# Design review: a minibinder against YbeY

The surface covered by the binder was a largely helical face of endoribonuclease YbeY from Nitrospirota, where leucines and isoleucines lay beside tyrosines and lysines. The starting design, 66 residues long, met it mainly through its second and third helices.

Target sequence: MKVLIQNRQKPTKLNLQKIKRDSAALLRLLGLKDAELSLLLVDDGRMKELNHKYRGIDRATDVLSFPQIQNKIQDTRFRIQDKKNRASCIVHRASLASLVLGDVVINLQAVKRQAPEHGLSFNEELRWLLVHGVLHLIGYDHERSKYAERKMRSKEKELRGYLGRSKN

Starting binder: MRTVPVRIGGREYEVPERDIEELERNVGTKEFDELLDRLARRLGIPEDNYFQFDIILRLLFQLRRQ

Co-folded model of the target and the binder:
């Protein structure tokens, strides 16, 4: 697996090693141990710019996800023989090939403000937004229906529980 | 019958493509969860791995939409 972290903010101190470990553990829990995830850590100003550019909303938010699901390695064995094996190639690529999930952008100033409102530590809130952002990359959609919202929230709670039990 | 190999928990399962297509049509509904549970039981996927099966299927749906 490959977790690429770009820390593009200075106001908030954090343990980069801890978020890298949490991200790697999350990918293992999801069965995505060969995947690539990009994390971009920003402040309010940068998040407002991104939210405006990509969503047309002139306001900072706490997390943005940019899905980029694609196979970086072409598996010609399956393409040559049969189109019906495309899903087989995908599973093998998830195990063998670099599967690029996309980008999760987290506003650390939002984490700092929101954590006490939720009764959470900074790291617990950060982990929650990490899980939330990654679930969006893999296709969870909480706005489609009340059922989809409840399903996503249940999955978030489950994953956060597992990650909270893994010290460090 | 056309199947797709899916690897979960170090084991490989052959998932019929028509079941994948049916699940894709029902994503985001209660029917999806019911279909997934029945399929997972039929394939012998342990209950502890149902959420990984769910995740892999969602990734497959995204790749199919490219």
């Amino acid at each position: 697996m490959k977790v690429l972290i770009q820390n593009r903010q200075k106001p908030t101190k954090l343990n980069l090693q801890k978020i890298k470990r949490d991200s790697a553990a999350l990918l293992r829990l999801l069965g995505l141990k060969d995947a690539e995830l990009s994390l971009l850590l920003v402040d309010d100003g940068r998040m407002k710019e991104l939210n405006h550019k990509y969503r047309g909303i002139d306001r900072a938010t706490d997390v943005l996800s940019f899905p980029q699901i694609q196979n970086k390695i072409q598996d010609t064995r399956f393409r040559i023989q049969d189109k019906k094996n495309r899903a087989s190639c995908i599973v093998h690529r998830a195990s063998l090939a670099s599967l690029v999930l996309g980008d999760v952008v987290i506003n650390l100033q939002a984490v700092k403000r929101q954590a006490p409102e939720h009764g959470l530590s900074f790291n617990e809130e950060l982990r929650w937004l990490l899980v939330h952002g990654v679930l969006h990359l893999i296709g969870y959609d909480h706005e489609r229906s009340k059922y989809a919202e409840r399903k996503m929230r249940s999955k978030e709670k489950e994953l956060r529980g597992y990650l909270g039990r893994s010290k460090n | 019958m056309r199947t797709v190999p899916v690897r979960i928990g170090g084991r490989e399962y052959e998932v019929p493509e028509r079941d994948i297509e049916e699940l894709e049509r029902n994503v985001g509904t209660k029917e999806f969860d019911e279909l997934l549970d029945r399929l997972a039981r039929r394939l012998g996927i342990p209950e502890d791995n149902y959420f990984q099966f769910d995740i892999i299927l969602r990734l497959l749906f995204q790749l199919r939409r490219q």

All structures and binding effects here came from computation, not measurement. Each round changed the reference, meaning the best design so far, and was judged against it.

## Round 1

When T3S and Q62L were introduced into the starting design, predicted binding was essentially unchanged. Binder position 3 made no steady contact either way. Leu62 gave up the glutamine's hydrogen bonds to the backbone of target Leu137 and Ile138 but lay against Ile69 and Ile138, perhaps an even trade. Neither change was kept.

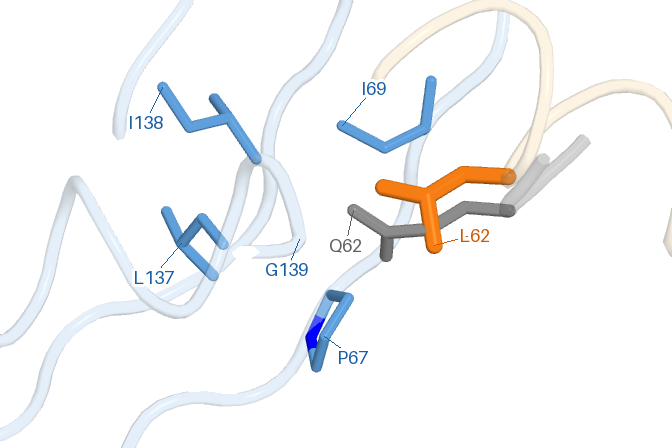
Q62L near target Ile69, Leu137 and Ile138, with the old side chain gray, the new one orange and target residues blue. In every panel, a dashed line is a polar contact in that particular model; the description keeps to bonds found in a majority of the models.

## Round 2

The predicted outcome for R7E with F51M was a gain. Binder position 7, previously without steady contact, formed a backbone hydrogen bond with target Ala94. Met51 retained the phenylalanine's contacts with target Lys155 and Leu159. Its flexibility may have helped the third helix settle, since binder Gln52, Ile55 and Arg58 gained contacts. Both changes entered the reference.

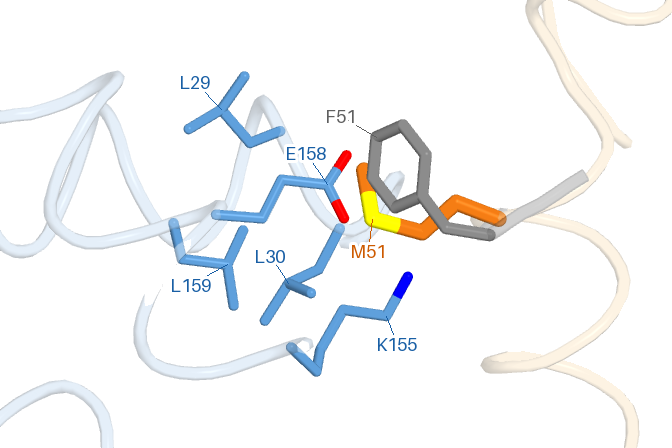
F51M with target Lys155, Glu158 and Leu159.

## Round 3

With E14D and I55L, modelled binding got much worse, and no reliable pose emerged. Binder Glu14 had made no steady contact, whereas Ile55 had nestled among target Leu30, Leu32, Ile138 and Tyr140. Leucine's different branching may have fitted poorly there.

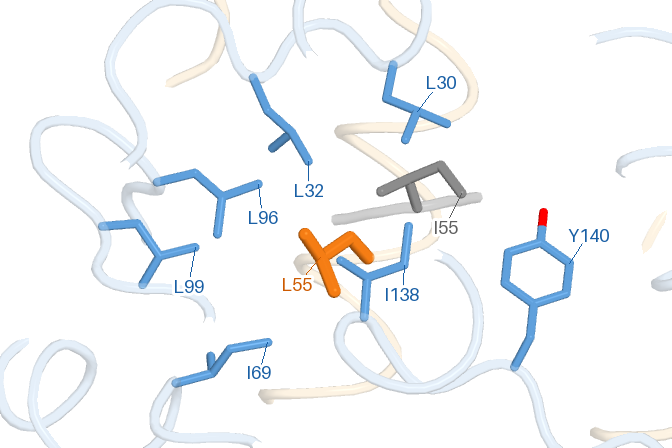
I55L amid target Leu30, Leu32, Ile138 and Tyr140.

## Round 4

With V27Y and Q52V, the binder was expected to bind far less avidly, and it could not be placed with confidence. Binder Val27 had touched target Glu143, and Gln52 had rested on Gly31. Either added bulk in the loop or lost polarity in the helix could have been responsible.

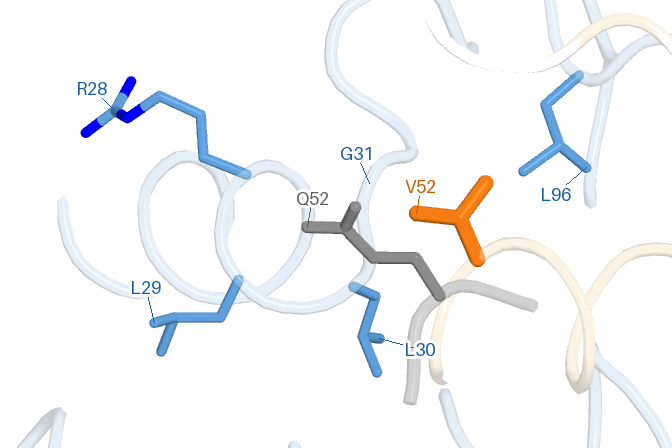
Q52V beside target Leu29, Leu30 and Gly31.

## Round 5

Introducing V6L and D33L greatly weakened predicted binding and left the pose uncertain. Binder Val6 had only grazed target Ala94, but Asp33 had made a hydrogen bond to Tyr147 and a salt bridge to Lys151. Leucine could supply neither, making D33L the likelier cause.

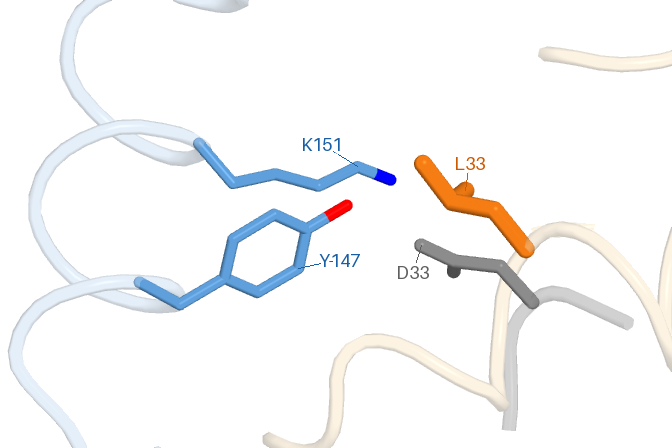
D33L facing target Tyr147 and Lys151.

## Round 6

The computed outcome for E7Q with I55M was a heavy loss, without a dependable pose. Binder Glu7 had bonded to target Ala94 through its backbone, which glutamine could also do. Suspicion therefore fell on Met55, a longer, unbranched replacement in the hydrophobic patch around target Leu30 and Leu32.

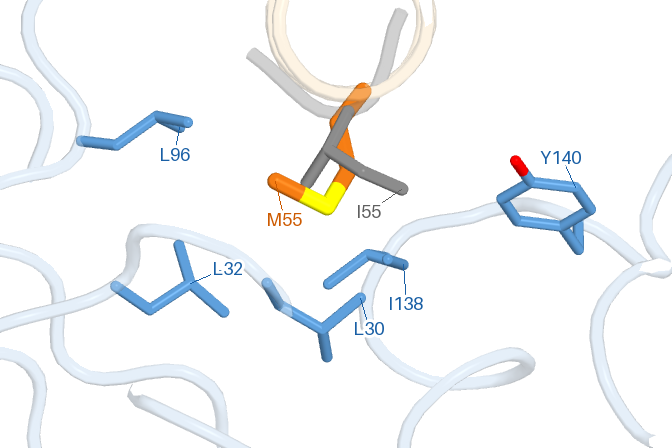
I55M among target Leu30, Leu32, Ile138 and Tyr140.

## Round 7

For P5T with D54P, predicted binding fell sharply, and no convincing pose remained. Binder Pro5 had lain against target Arg93 and made a backbone hydrogen bond with Ala94. Proline at binder position 54 removed the charge that had paired with target Lys151 and probably distorted the third helix.

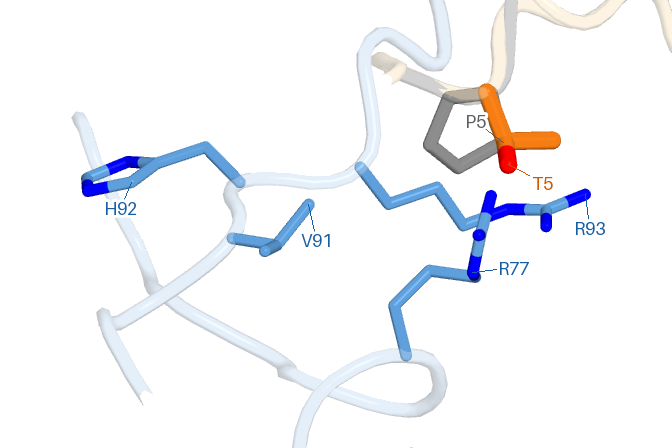
P5T near target His92 and Arg93, with the variant laid onto the earlier pose.

## Round 8

With I55T and Q62L, the binder was predicted to bind far more avidly. Binder Thr55 stayed against target Leu30 and Leu32, let go of Ile138 and Tyr140, and hydrogen-bonded to the Leu30 backbone. Leu62 exchanged the glutamine's hydrogen bonds for contact with target Ile138 and Gly139. The pose shifted, bringing binder Met51 against target Leu30 and Glu158.

Q62L had made little difference in round 1, which pointed to the small, branched threonine, although the two may have cooperated. Both were carried forward.

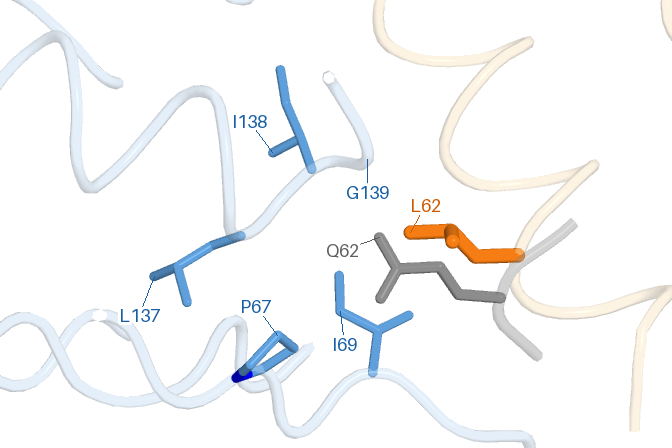
Q62L with target Ile69, Ile138 and Gly139.

## Round 9

When M51F and L63A were introduced, modelled binding weakened greatly. Binder Phe51 reached target Lys155 and Tyr162 but lost Leu30, while Ala63 only brushed the Ile69 that leucine had covered. The pose moved, and binder Pro5 and Glu12 parted from target Arg93. A rigid ring at one end of the helix and lost bulk at the other may both have hurt.

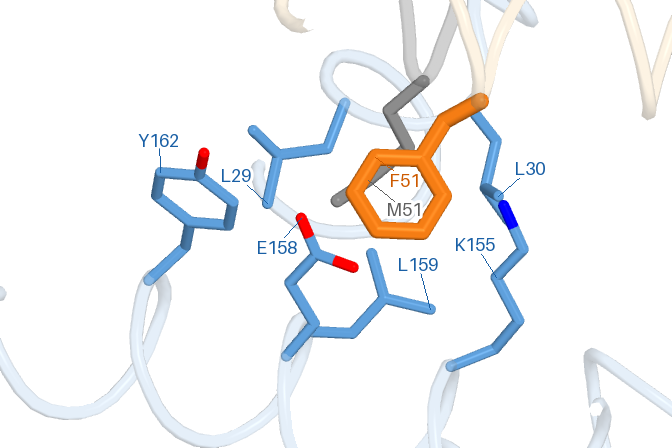
M51F with target Leu30, Lys155, Leu159 and Tyr162.

## Round 10

The predicted result of G28L with D54N was a large loss. Binder Gly28 had skimmed target Ser145, Tyr147 and Ala148; leucine just reached Arg144. Asn54 remained marginally near target Tyr140 but had no charge to offer Lys155. The pose shifted, and binder Asp33 lost its hydrogen bond to target Tyr147, possibly because the loop needed glycine's compactness.

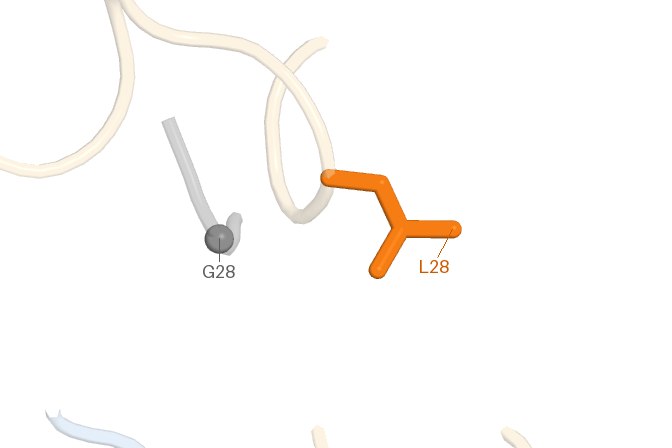
G28L, with the old binder laid onto the new pose and no target residue close enough to draw.

## Round 11

With Q52L and L62M, computed binding got much worse, leaving no trustworthy pose. Binder Gln52 had met target Leu30 and Gly31, and Leu62 had met Ile69, Ile138 and Gly139. As in round 4, a nonpolar residue at position 52 accompanied the loss, suggesting a preference for polarity there.

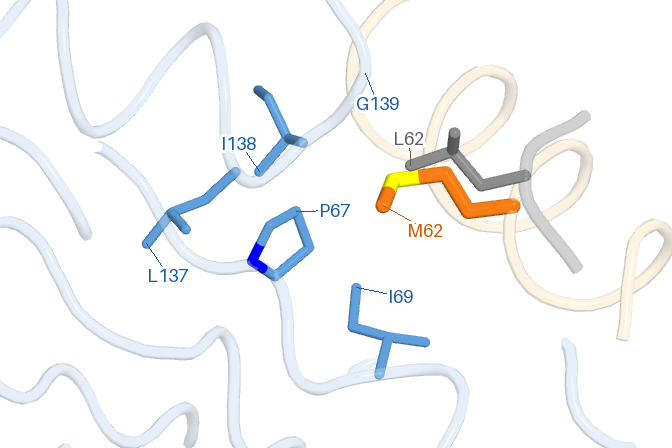
L62M near target Ile69, Ile138 and Gly139.

## Round 12

With D54E and L59I, the binder was expected to bind more avidly. Binder Asp54 had hardly reached target Tyr140 and Lys155, but the longer glutamate hydrogen-bonded to Tyr140 and formed salt bridges with Lys151 and Lys155. Ile59 preserved contact with target Leu99 and Ile138 and added Ile69. Either could explain the gain, and both joined the reference.

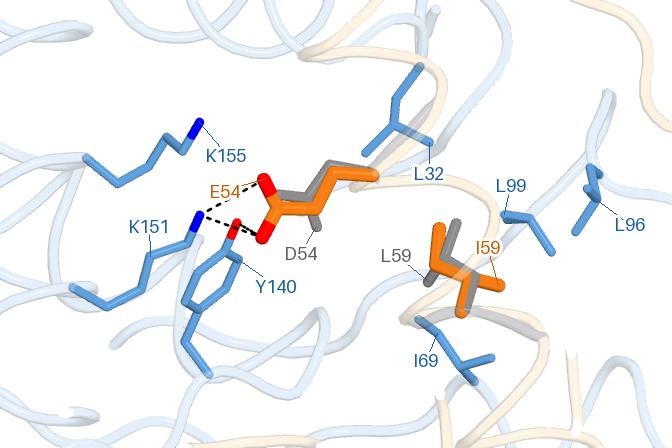
L59I and D54E with target Ile69, Leu99, Tyr140, Lys151 and Lys155.

## Round 13

Introducing I8V and K30E weakened predicted binding. Binder position 8 had no steady contact before or after. Glu30 lay against target Tyr147 as lysine had, but binder Asp33 no longer nestled against that ring, perhaps disturbed by the nearby negative charge.

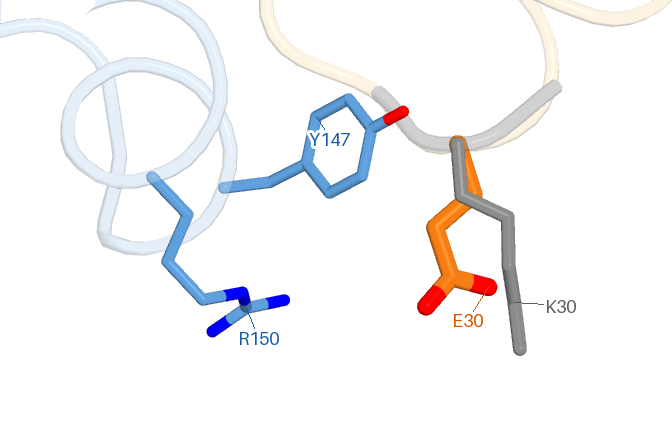
K30E beside target Tyr147 and Arg150.

## Round 14

The modelled outcome for V27F with L63M was a loss. Binder Phe27 lacked even valine's faint contact with target Arg144, and neighboring Gly28 lost its backbone hydrogen bond to Ser145. Met63 held target Ile69 but not Ile73, so both sites appeared to loosen.

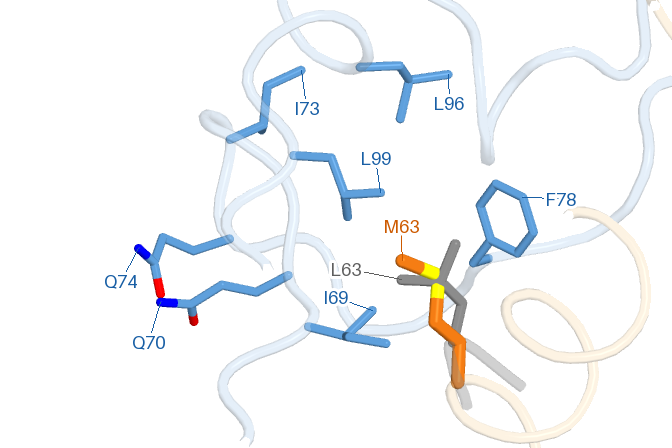
L63M near target Ile69 and Ile73.

## Round 15

When it came to K30E with L63M, predicted binding got worse. Binder Glu30 stayed on target Tyr147 and added a salt bridge to Arg150, while Met63 again lost Ile73. The new charge pair was apparently not enough to compensate.

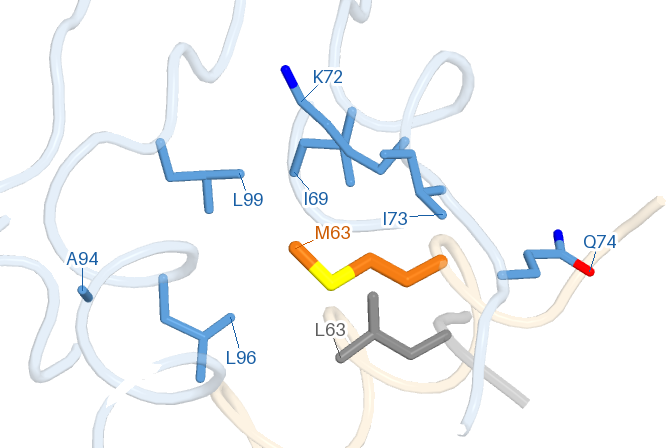
L63M with target Ile69, Ile73 and Leu99.

## Round 16

With E54K and L63F, the binder was predicted to bind far less avidly, and its placement became unreliable. Binder Lys54 put a positive charge where glutamate had paired with target Lys151 and Lys155, making repulsion likely. Phe63 may also have crowded the leucine's site against target Ile69 and Ile73.

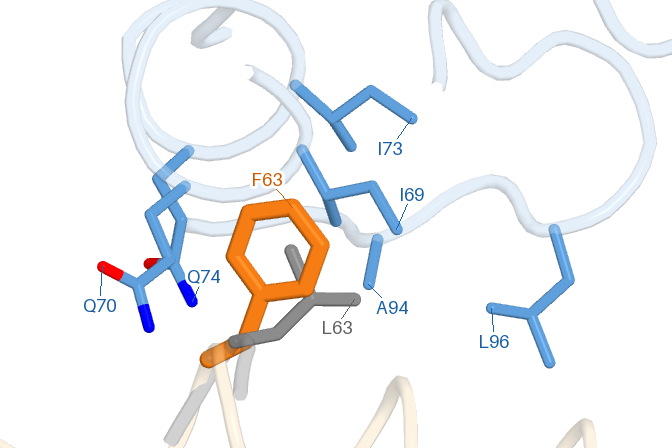
L63F near target Ile69 and Ile73, with the variant laid onto the earlier pose.

## Round 17

When K30E and L63Q were introduced, computed binding weakened. Binder Glu30 still touched target Tyr147, and Gln63 still touched Ile69 and Ile73, so the contacts did not explain the loss. A polar amide may simply have suited those isoleucines less well.

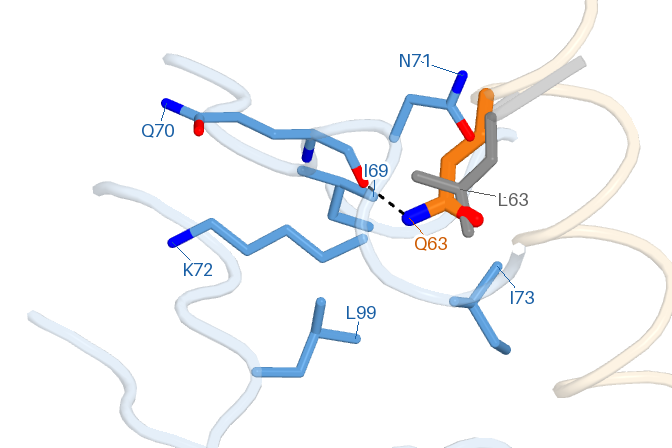
L63Q near target Ile69 and Ile73, with the old binder laid onto the new pose.

## What the predictions favored

The best design came from round 12 and carried R7E, F51M, D54E, I55T, L59I and Q62L. It was predicted to bind far better than the starting design, with a confidently modelled interface.

Final binder: MRTVPVEIGGREYEVPERDIEELERNVGTKEFDELLDRLARRLGIPEDNYMQFETILRILFLLRRQ

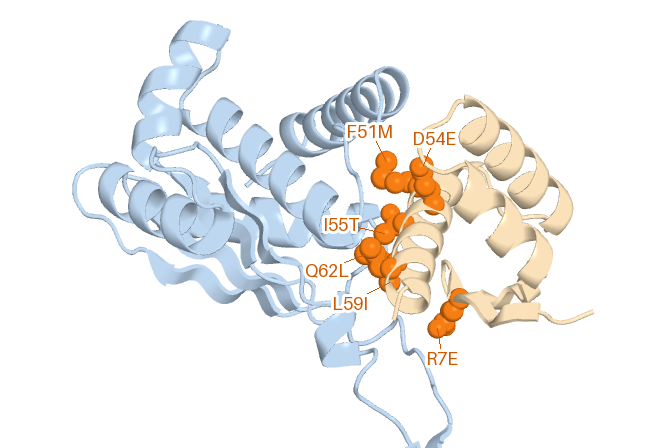
The final complex, with the target pale blue, the binder pale orange and side chains differing from the start as orange spheres.

Because changes came in pairs, preferences at single positions remained inferences. On the binder's third helix, the predictions favored aliphatic side chains against the target's hydrophobic patch: flexible Met51 on Leu30 and Leu159, Ile59 on Ile69, Leu99 and Ile138, Leu62 on Ile138, and Leu63 on Ile69 and Ile73. Position 55 did best with small, branched threonine beside target Leu30 and Leu32, and position 52 with glutamine, which in the final model hydrogen-bonded to the target's Leu29 backbone.

At the charged edge, they favored acidic binder residues: Asp33 facing target Tyr147 and Lys151, and Glu54 reaching Tyr140, Lys151 and Lys155. Binder Gly28 and Lys30 were best left in place beside target Ser145 and Tyr147.

The binder changes to avoid, on these predictions, were removing or reversing the charge at 33 or 54, adding bulk at 27 or 28, placing glutamate at 30, nonpolar residues at 52 or leucine or methionine at 55, and replacing Leu63.